# Fitting a nanobody to MsrB

This site on peptide methionine sulfoxide reductase MsrB, from Bacteroidota, mixes aromatic and sulfur-containing side chains with arginines and aspartates. The chemical problem was to cover the greasy parts without stranding a charge away from water. All structures and binding effects described here were computed, not measured.

Target sequence: MQKLILMSSVLLLVACSGNSQNKTSKKNAMSDTVKMINRTEEEWKKILTPEQYHVLREKGTDRPFTGKYYLNKEKGVYNCAACGNELFTSDMKFDSDCGWPSFDKEIEGGKIKKQVDRTYGMIRTEIICAKCGSHLGHLFDDGPTATGQRYCVNSTSVDFNKK

Starting nanobody: QVKLEESGGGLVQAGGSLRLSCAASGSIYHIRYMGWFRQAPGKEREFVADIMFDGNNKYYADSVKGRFTIYRDNYKNTVYLQMNSLKPEDTAVYYCNALSRENLKTYWGQGTQVTVSS

The predicted pose of the binder on its target:
Amino acid sequence: MQKLILMSSVLLLVACSGNSQNKTSKKNAMSDTVKMINRTEEEWKKILTPEQYHVLREKGTDRPFTGKYYLNKEKGVYNCAACGNELFTSDMKFDSDCGWPSFDKEIEGGKIKKQVDRTYGMIRTEIICAKCGSHLGHLFDDGPTATGQRYCVNSTSVDFNKK
Amino acid sequence: QVKLEESGGGLVQAGGSLRLSCAASGSIYHIRYMGWFRQAPGKEREFVADIMFDGNNKYYADSVKGRFTIYRDNYKNTVYLQMNSLKPEDTAVYYCNALSRENLKTYWGQGTQVTVSS
Repeated sequence: MQKLILMSSVLLLVACSGNSQNKTSKKNAMSDTVKMINRTEEEWKKILTPEQYHVLREKGTDRPFTGKYYLNKEKGVYNCAACGNELFTSDMKFDSDCGWPSFDKEIEGGKIKKQVDRTYGMIRTEIICAKCGSHLGHLFDDGPTATGQRYCVNSTSVDFNKK
Repeated sequence: QVKLEESGGGLVQAGGSLRLSCAASGSIYHIRYMGWFRQAPGKEREFVADIMFDGNNKYYADSVKGRFTIYRDNYKNTVYLQMNSLKPEDTAVYYCNALSRENLKTYWGQGTQVTVSS
């Protein structure tokens, strides 16, 4: 528990140092060339519901325990609700008592970007859709499965597509 | 570490009122959500009401809307559930719940019994 908490804090601090993950020449150079969807916030407002806009674009958070995918056990794929990017599959999902859908890994291929979140006097790892930059939630190093990771994701940030 | 201490349960006649309290202590700096759930014998735990501290946003289960009111005391880190017009179907163990924004982990109290006699 202390090790996981320290790993999470150290990861965030390292990401903010001079040669952080955001500034590493190898990753940053490749990430800097990845195309993102260029859409204005007014265009996003026309596409997204007010609730979706608040969560995806304004970094809002669903109420815990009430999201429609919190207890979802159906087989399928979770896509970014803003742009359709494939983020997680149902077999990555695990039951969590944190009040939001939780996943222990992401679909491979750089689908999710991680960045430092310094809001509320905390250092946490924010996860965003790599394609459109929309807010998905946060990543923690306290996951119960072999990956040790917990992607804590707003239901409003994703659409579920049955297999 | 967060500890939740519930109080205010008891026996009351139908139509009566009770006020439940939940006091949070310990590492409470990042607690930004508190809520109430209940569990009747032989049933699953169900949502009753909650409050998100940012914006003071409150929400109620349909079965308690208009009868129950959740509110918090900013100075005491305490959340209350005022329960009016109680019915026998409100009989349950009531659990307080809190969520830390820092790690998105939840904490539960031990529960307090509410019994509504007809």

Numbering runs sequentially along each chain, without an antibody scheme. Initially, the binder's CDR3 loop lay across target Trp100 and Phe140, its Tyr33 and Phe37 met target Phe65, and its Asp50 formed a salt bridge with target Arg63. Every substitution was made in the binder, and each mutant was compared with the baseline, the best design up to that point.

## Arg101→Thr

Arg101→Thr was a probable impairment to predicted binding. The arginine had rested against target Tyr120 and Met122, its backbone hydrogen-bonded to target Arg124. The mutant could not be placed reliably and was dropped. Short, branched threonine may have lacked the reach to cover that surface.

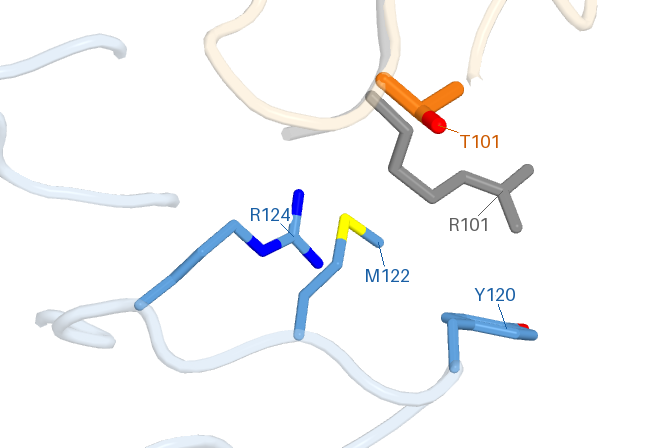
Arg101→Thr is shown with the old side chain gray, the new one orange, and target Tyr120, Met122 and Arg124 blue. Throughout, dashed lines are the polar contacts of just the one model drawn; some don't hold up in repeat predictions, and the text doesn't count them.

## Asp54→Glu + Leu99→Arg + Leu104→Arg

Through these substitutions, predicted affinity fell sharply. Both leucines had touched target Trp100, and binder Leu104 also met target Phe140 and Cys152, while binder Asp54 had no steady partner. No dependable pose emerged, but pressing charges into a hydrophobic patch was a plausible cause.

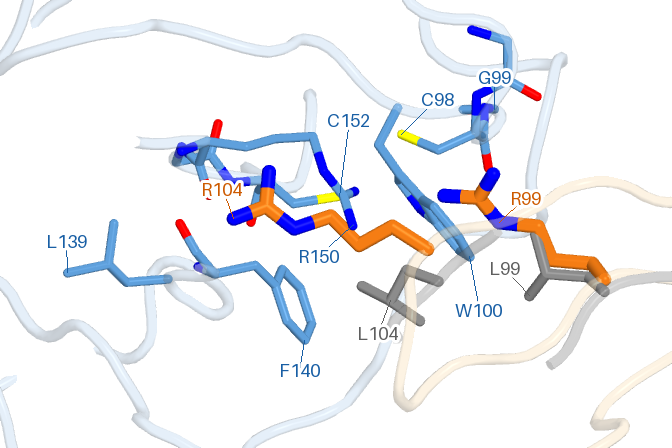
Leu104→Arg and Leu99→Arg are overlaid on the earlier pose near target Trp100, Phe140 and Cys152.

## Tyr33→Arg + Asp54→Gly + Asn97→Gly + Glu102→Arg

With this set applied, binding was expected to drop steeply, and the complex became uncertain. Binder Tyr33 and Asn97 had flanked target Phe65, and binder Glu102 had touched target Met122. Uncovering the phenylalanine may have hurt, as may the flexibility that glycines bring.

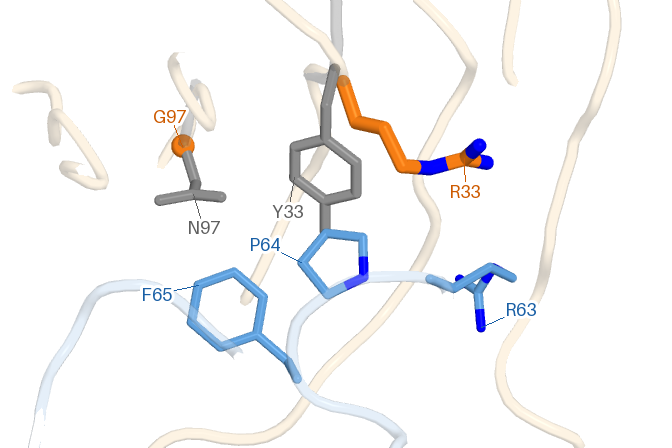
Tyr33→Arg and Asn97→Gly are overlaid on the earlier pose beside target Arg63, Pro64 and Phe65.

## His30→Leu + Asn97→Tyr + Arg101→Val + Thr106→Gln

The prediction for this mutant was a severe impairment, with no trustworthy placement. Binder His30 and Arg101 had contacted target Met122, while binder Asn97 and Thr106 shared target Phe65. Larger residues may have crowded that ring, and valine brought to position 101 the same branching as threonine.

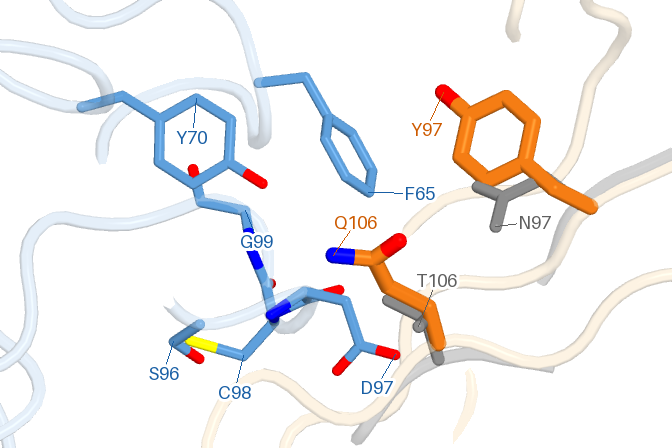
Thr106→Gln and Asn97→Tyr are overlaid on the earlier pose near target Phe65, Asp97 and Cys98.

## Tyr33→Ile + Asp50→Ile + Leu104→Ile

These isoleucines greatly lowered computed affinity and left the pose unresolved. They removed the ring lying against target Pro64 and Phe65, eliminated the charge paired with target Arg63, and reshaped the side chain on target Trp100. Hydrophobicity alone apparently could not replace shape and charge. The starting design remained the baseline.

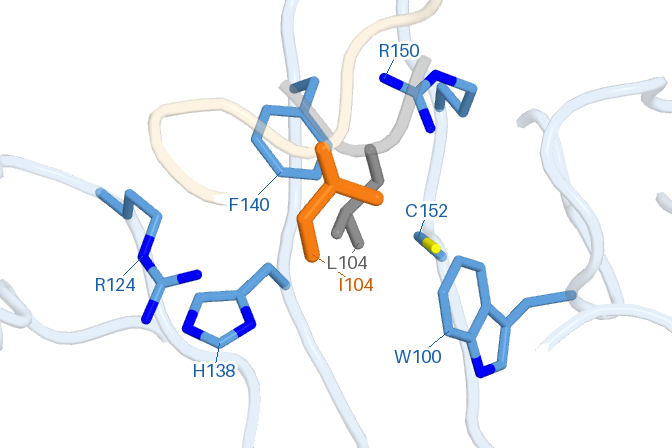
Leu104→Ile is shown among target Trp100, Phe140 and Cys152.

## Asn57→Ser + Leu99→Ile + Arg101→Gln + Asn103→Phe

When these substitutions were applied, predicted binding went up, and the mutant became the baseline. In CDR2, Ser57 gained a hydrogen bond to target Arg63. Binder Ile99 kept target Trp100 and also reached target Pro64 and Phe65, linking the hydrophobic patches. Binder Gln101 and Phe103 preserved their predecessors' contacts.

Elsewhere, binder Arg32 engaged target Thr61 and Trp100, while binder His30 left target Met122. Broader packing and the new hydrogen bonds may all have contributed.

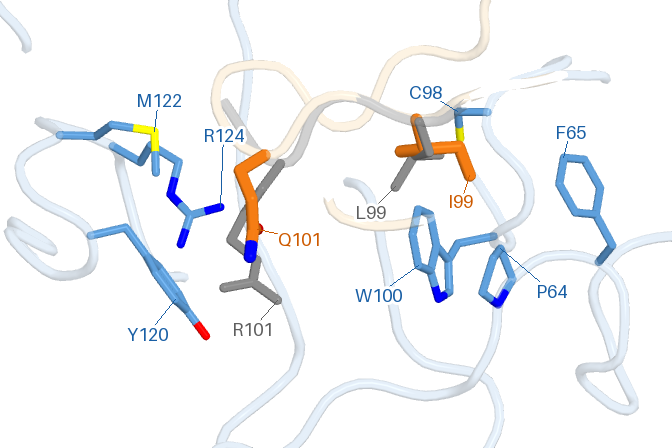
Arg101→Gln and Leu99→Ile appear with target Pro64, Phe65, Trp100, Tyr120 and Met122.

## Asp54→Asn + Phe103→Ala

This pair was a large impairment to modelled binding, yielding no credible pose. In the baseline, binder Asp54 hydrogen-bonded to target Tyr120, and the backbone of binder Phe103 to target Arg150. The replacements could in principle make both bonds, so the contacts did not explain the loss.

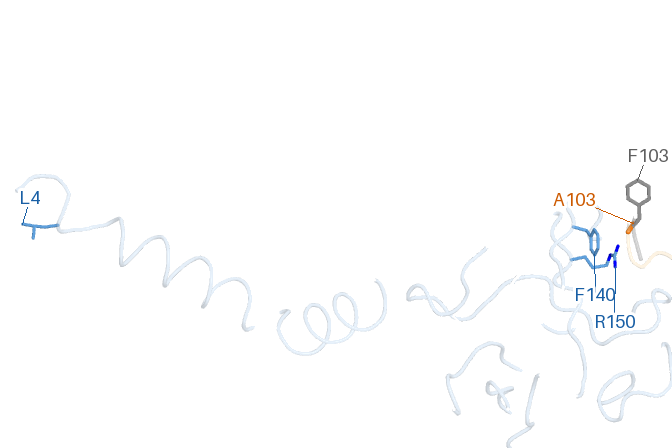
Phe103→Ala is shown near target Phe140 and Arg150.

## Ile99→Tyr + Glu102→Trp + Thr106→Ala

Modified this way, the binder lost much of its predicted affinity and could not be positioned with confidence. Its Ile99 had sat among target Pro64, Phe65 and Trp100, where tyrosine may have been too bulky. Tryptophan beside target Met122, or losing the threonine's hydrogen bonds to the target backbone, could also have mattered.

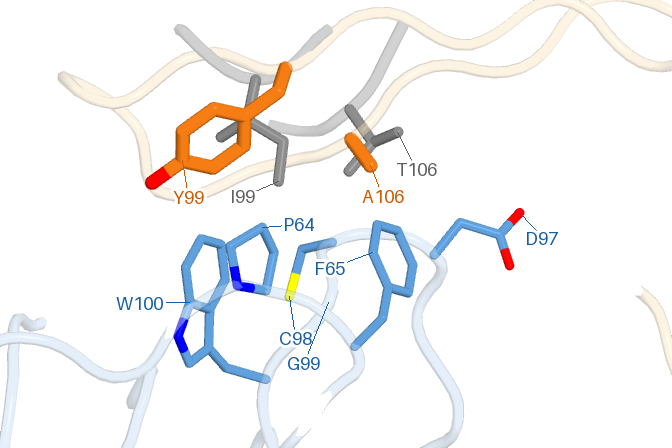
Ile99→Tyr and Thr106→Ala appear with target Phe65, Asp97, Cys98 and Trp100.

## Thr106→Ser

With Thr106→Ser alone, computed binding went up, and serine was carried forward. It kept a hydrogen bond to the backbone of target Asp97, touched target Cys98 instead of hydrogen-bonding to it, and no longer met target Phe65. Serine is threonine minus a methyl group, which suggested that this spot preferred less bulk.

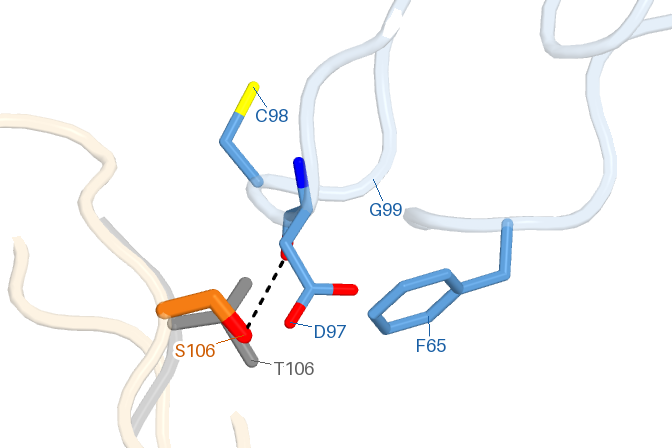
Thr106→Ser is shown beside target Phe65, Asp97 and Cys98.

## Tyr33→Val + Met52→Glu + Glu102→Leu + Leu104→Pro

The forecast here was a major impairment, without a settled pose. Binder Tyr33 and Met52 had covered the target's Arg63–Phe65 stretch. Binder Leu104 had hydrogen-bonded through its backbone to target Arg150, and proline, which constrains the backbone, may have disturbed both that bond and the neighbouring hydrophobic packing.

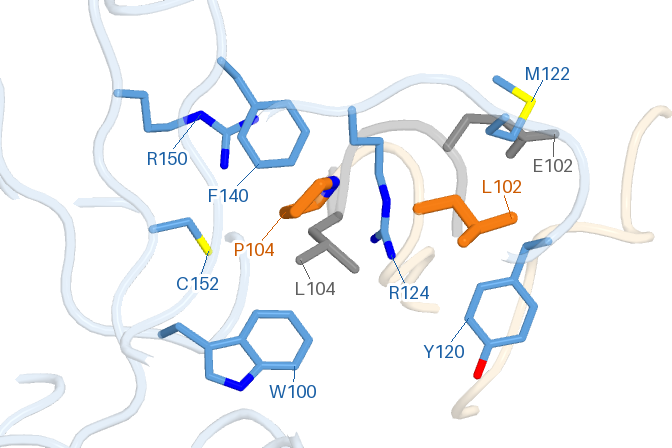
Leu104→Pro and Glu102→Leu appear with target Trp100, Met122, Phe140 and Arg150.

## Arg32→Gln + Met52→Gln + Leu104→Ala + Lys105→Tyr

Through these changes, expected affinity fell far below the baseline, and the binding geometry was unclear. Alanine probably could not fill the leucine's space among target Trp100, Phe140 and Cys152. Binder Lys105 had only grazed target Asp142, though neither its replacement nor the others could be cleared of blame.

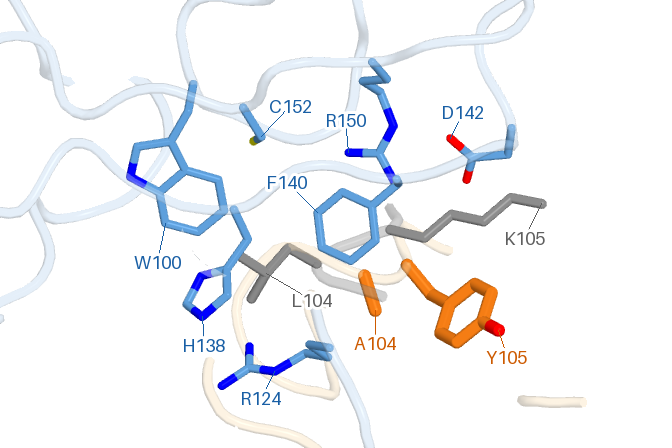
Leu104→Ala and Lys105→Tyr are shown with target Trp100, Phe140, Asp142 and Cys152.

## Ile99→Val + Leu104→Tyr

When this pair was applied, predicted binding went down. Binder Val99 kept the same partners, and Tyr104 added contacts with target Thr61 and His138, including a hydrogen bond to the histidine. However, binder Arg32 lost target Thr61 and Trp100, perhaps displaced by the ring. New contacts did not guarantee a better fit.

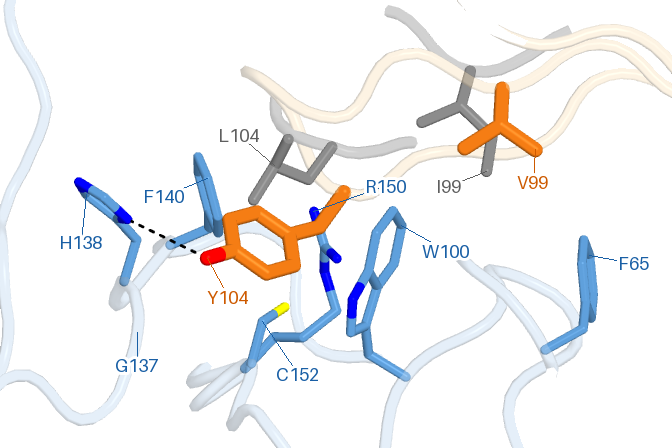
Leu104→Tyr and Ile99→Val appear with target Phe65, Trp100, His138 and Phe140.

## Met52→Lys + Ile99→Leu + Leu104→His

This combination was predicted to impair binding heavily. Binder Met52 had lain against target Arg63 and Pro64, whereas lysine only brushed the arginine, possibly repelled by it. Binder Leu99 and His104 retained their positions' contacts, although polar histidine may have suited the hydrophobic surroundings poorly. Binder Arg32 again lost target Thr61 and Trp100, and the baseline stood.

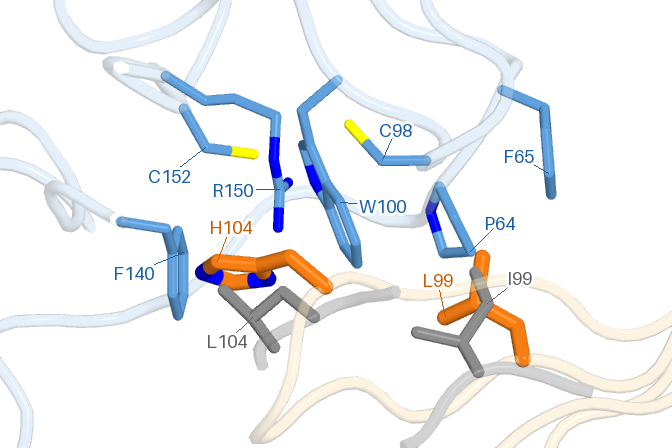
Leu104→His and Ile99→Leu are shown with target Phe65, Trp100, Phe140 and Cys152.

## Arg32→Ala + Asn56→Gly

Through these substitutions, modelled affinity rose, and both were kept. Neither new residue contacted the target steadily. Binder Arg32 had hydrogen-bonded to target Thr61 but also sat near the positive charge of target Arg124, so its removal may have relieved repulsion. Binder His30 and Gln101 gained hydrogen bonds to target Tyr120, and the histidine regained target Met122. The glycine's share could not be separated.

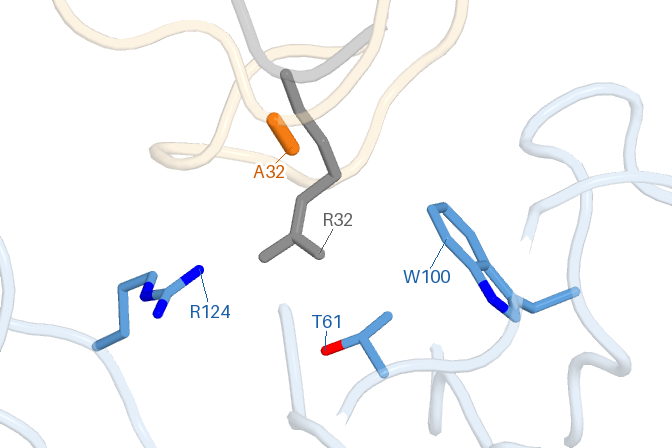
Arg32→Ala is shown near target Thr61, Trp100 and Arg124.

## Tyr59→Arg + Phe103→Asp + Ser106→Ala

With this set applied, predicted binding went up, giving a new baseline. Binder Arg59 reached target Thr66, despite sitting near the like charge of target Arg63. Binder Asp103 kept the backbone bond to target Arg150 and may have complemented its charge. Binder Ala106 gave up the hydrogen bond to target Asp97 but stayed against target Cys98, joined there by binder Lys105. The hydroxyl thus seemed dispensable in this setting.

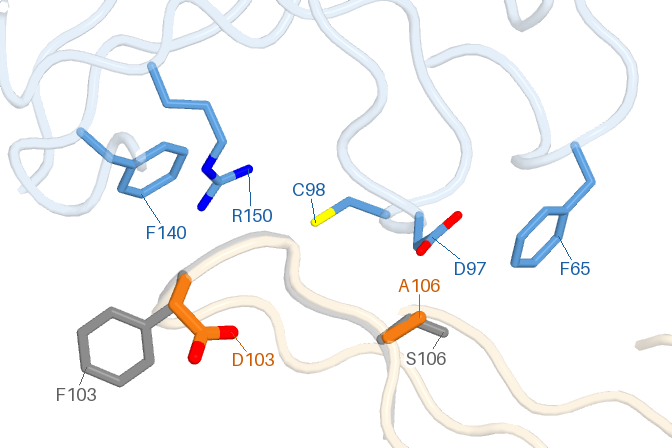
Ser106→Ala and Phe103→Asp appear with target Asp97, Cys98 and Arg150.

## Asp54→Asn + Arg59→Ile + Asn97→Met + Leu104→Met

This mutant was a probable impairment to computed binding and was set aside. Binder Met104 lacked the leucine's contact with target His138, and binder Ile59 lost target Thr66. Binder Met97 still touched target Phe65, but binder Tyr33 no longer did, and binder His30 lost its bond to target Tyr120. Several small losses may have added up.

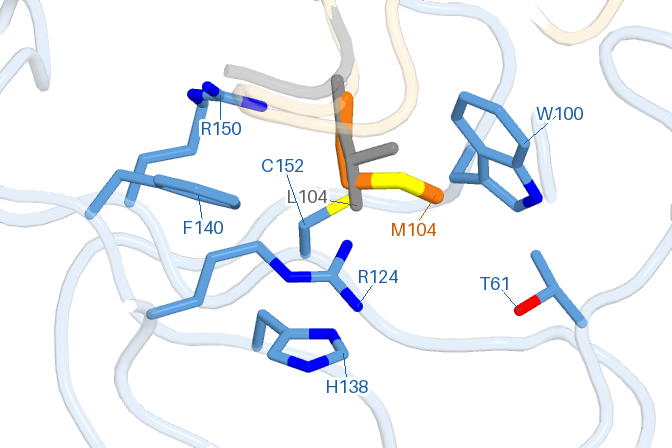
Leu104→Met is shown among target Trp100, His138, Phe140 and Cys152.

## Lys58→Asp + Glu102→Ile

Through this pair, predicted affinity fell, leaving the baseline unchanged. Binder position 58 still skimmed target Arg63, and position 102 still met target Met122. The cost may have been indirect, since binder Ser57 lost its hydrogen bond to target Arg63 and binder Met52 left target Pro64.

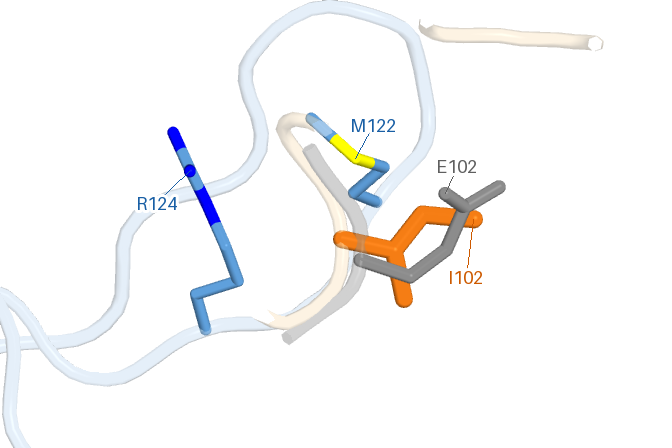
Glu102→Ile is shown beside target Met122 and Arg124.

## What MsrB wants from a binder

The best design carried Arg32→Ala + Asn56→Gly + Asn57→Ser + Tyr59→Arg + Leu99→Ile + Arg101→Gln + Asn103→Asp + Thr106→Ala. It was predicted to bind far better than the starting nanobody, with a confidently modelled interface.

Final sequence: QVKLEESGGGLVQAGGSLRLSCAASGSIYHIAYMGWFRQAPGKEREFVADIMFDGGSKRYADSVKGRFTIYRDNYKNTVYLQMNSLKPEDTAVYYCNAISQEDLKAYWGQGTQVTVSS

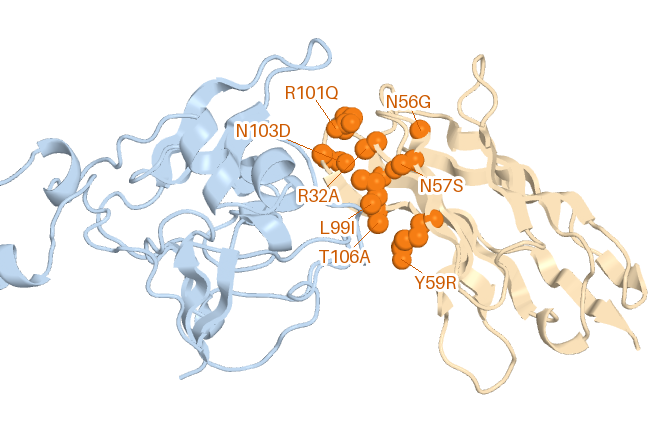
The final complex shows the target in pale blue and the binder in pale orange, with side chains that differ from the start as orange spheres.

The predictions favored an aliphatic core in CDR3, with binder Ile99 spanning target Pro64, Phe65 and Trp100, and binder Leu104 among target Trp100, His138, Phe140 and Cys152. Every mutant that replaced this leucine fared worse, though none changed it alone. Around the core, binder Tyr33, Phe37 and Asn97 covered target Phe65, while binder Asp50, Met52 and Ser57 offered target Arg63 an opposite charge, packing and hydrogen bonds.

They also favored a long polar side chain at binder position 101, a small one at 106, and CDR3 backbone bonds to target Arg124 and Arg150. Threonine at 101 was disfavored on its own. Less certainly, because the substitutions came in groups, the predictions argued against charges or rings at binder positions 99 and 104, charge at 52, arginine at 32, and removing the ring at 33.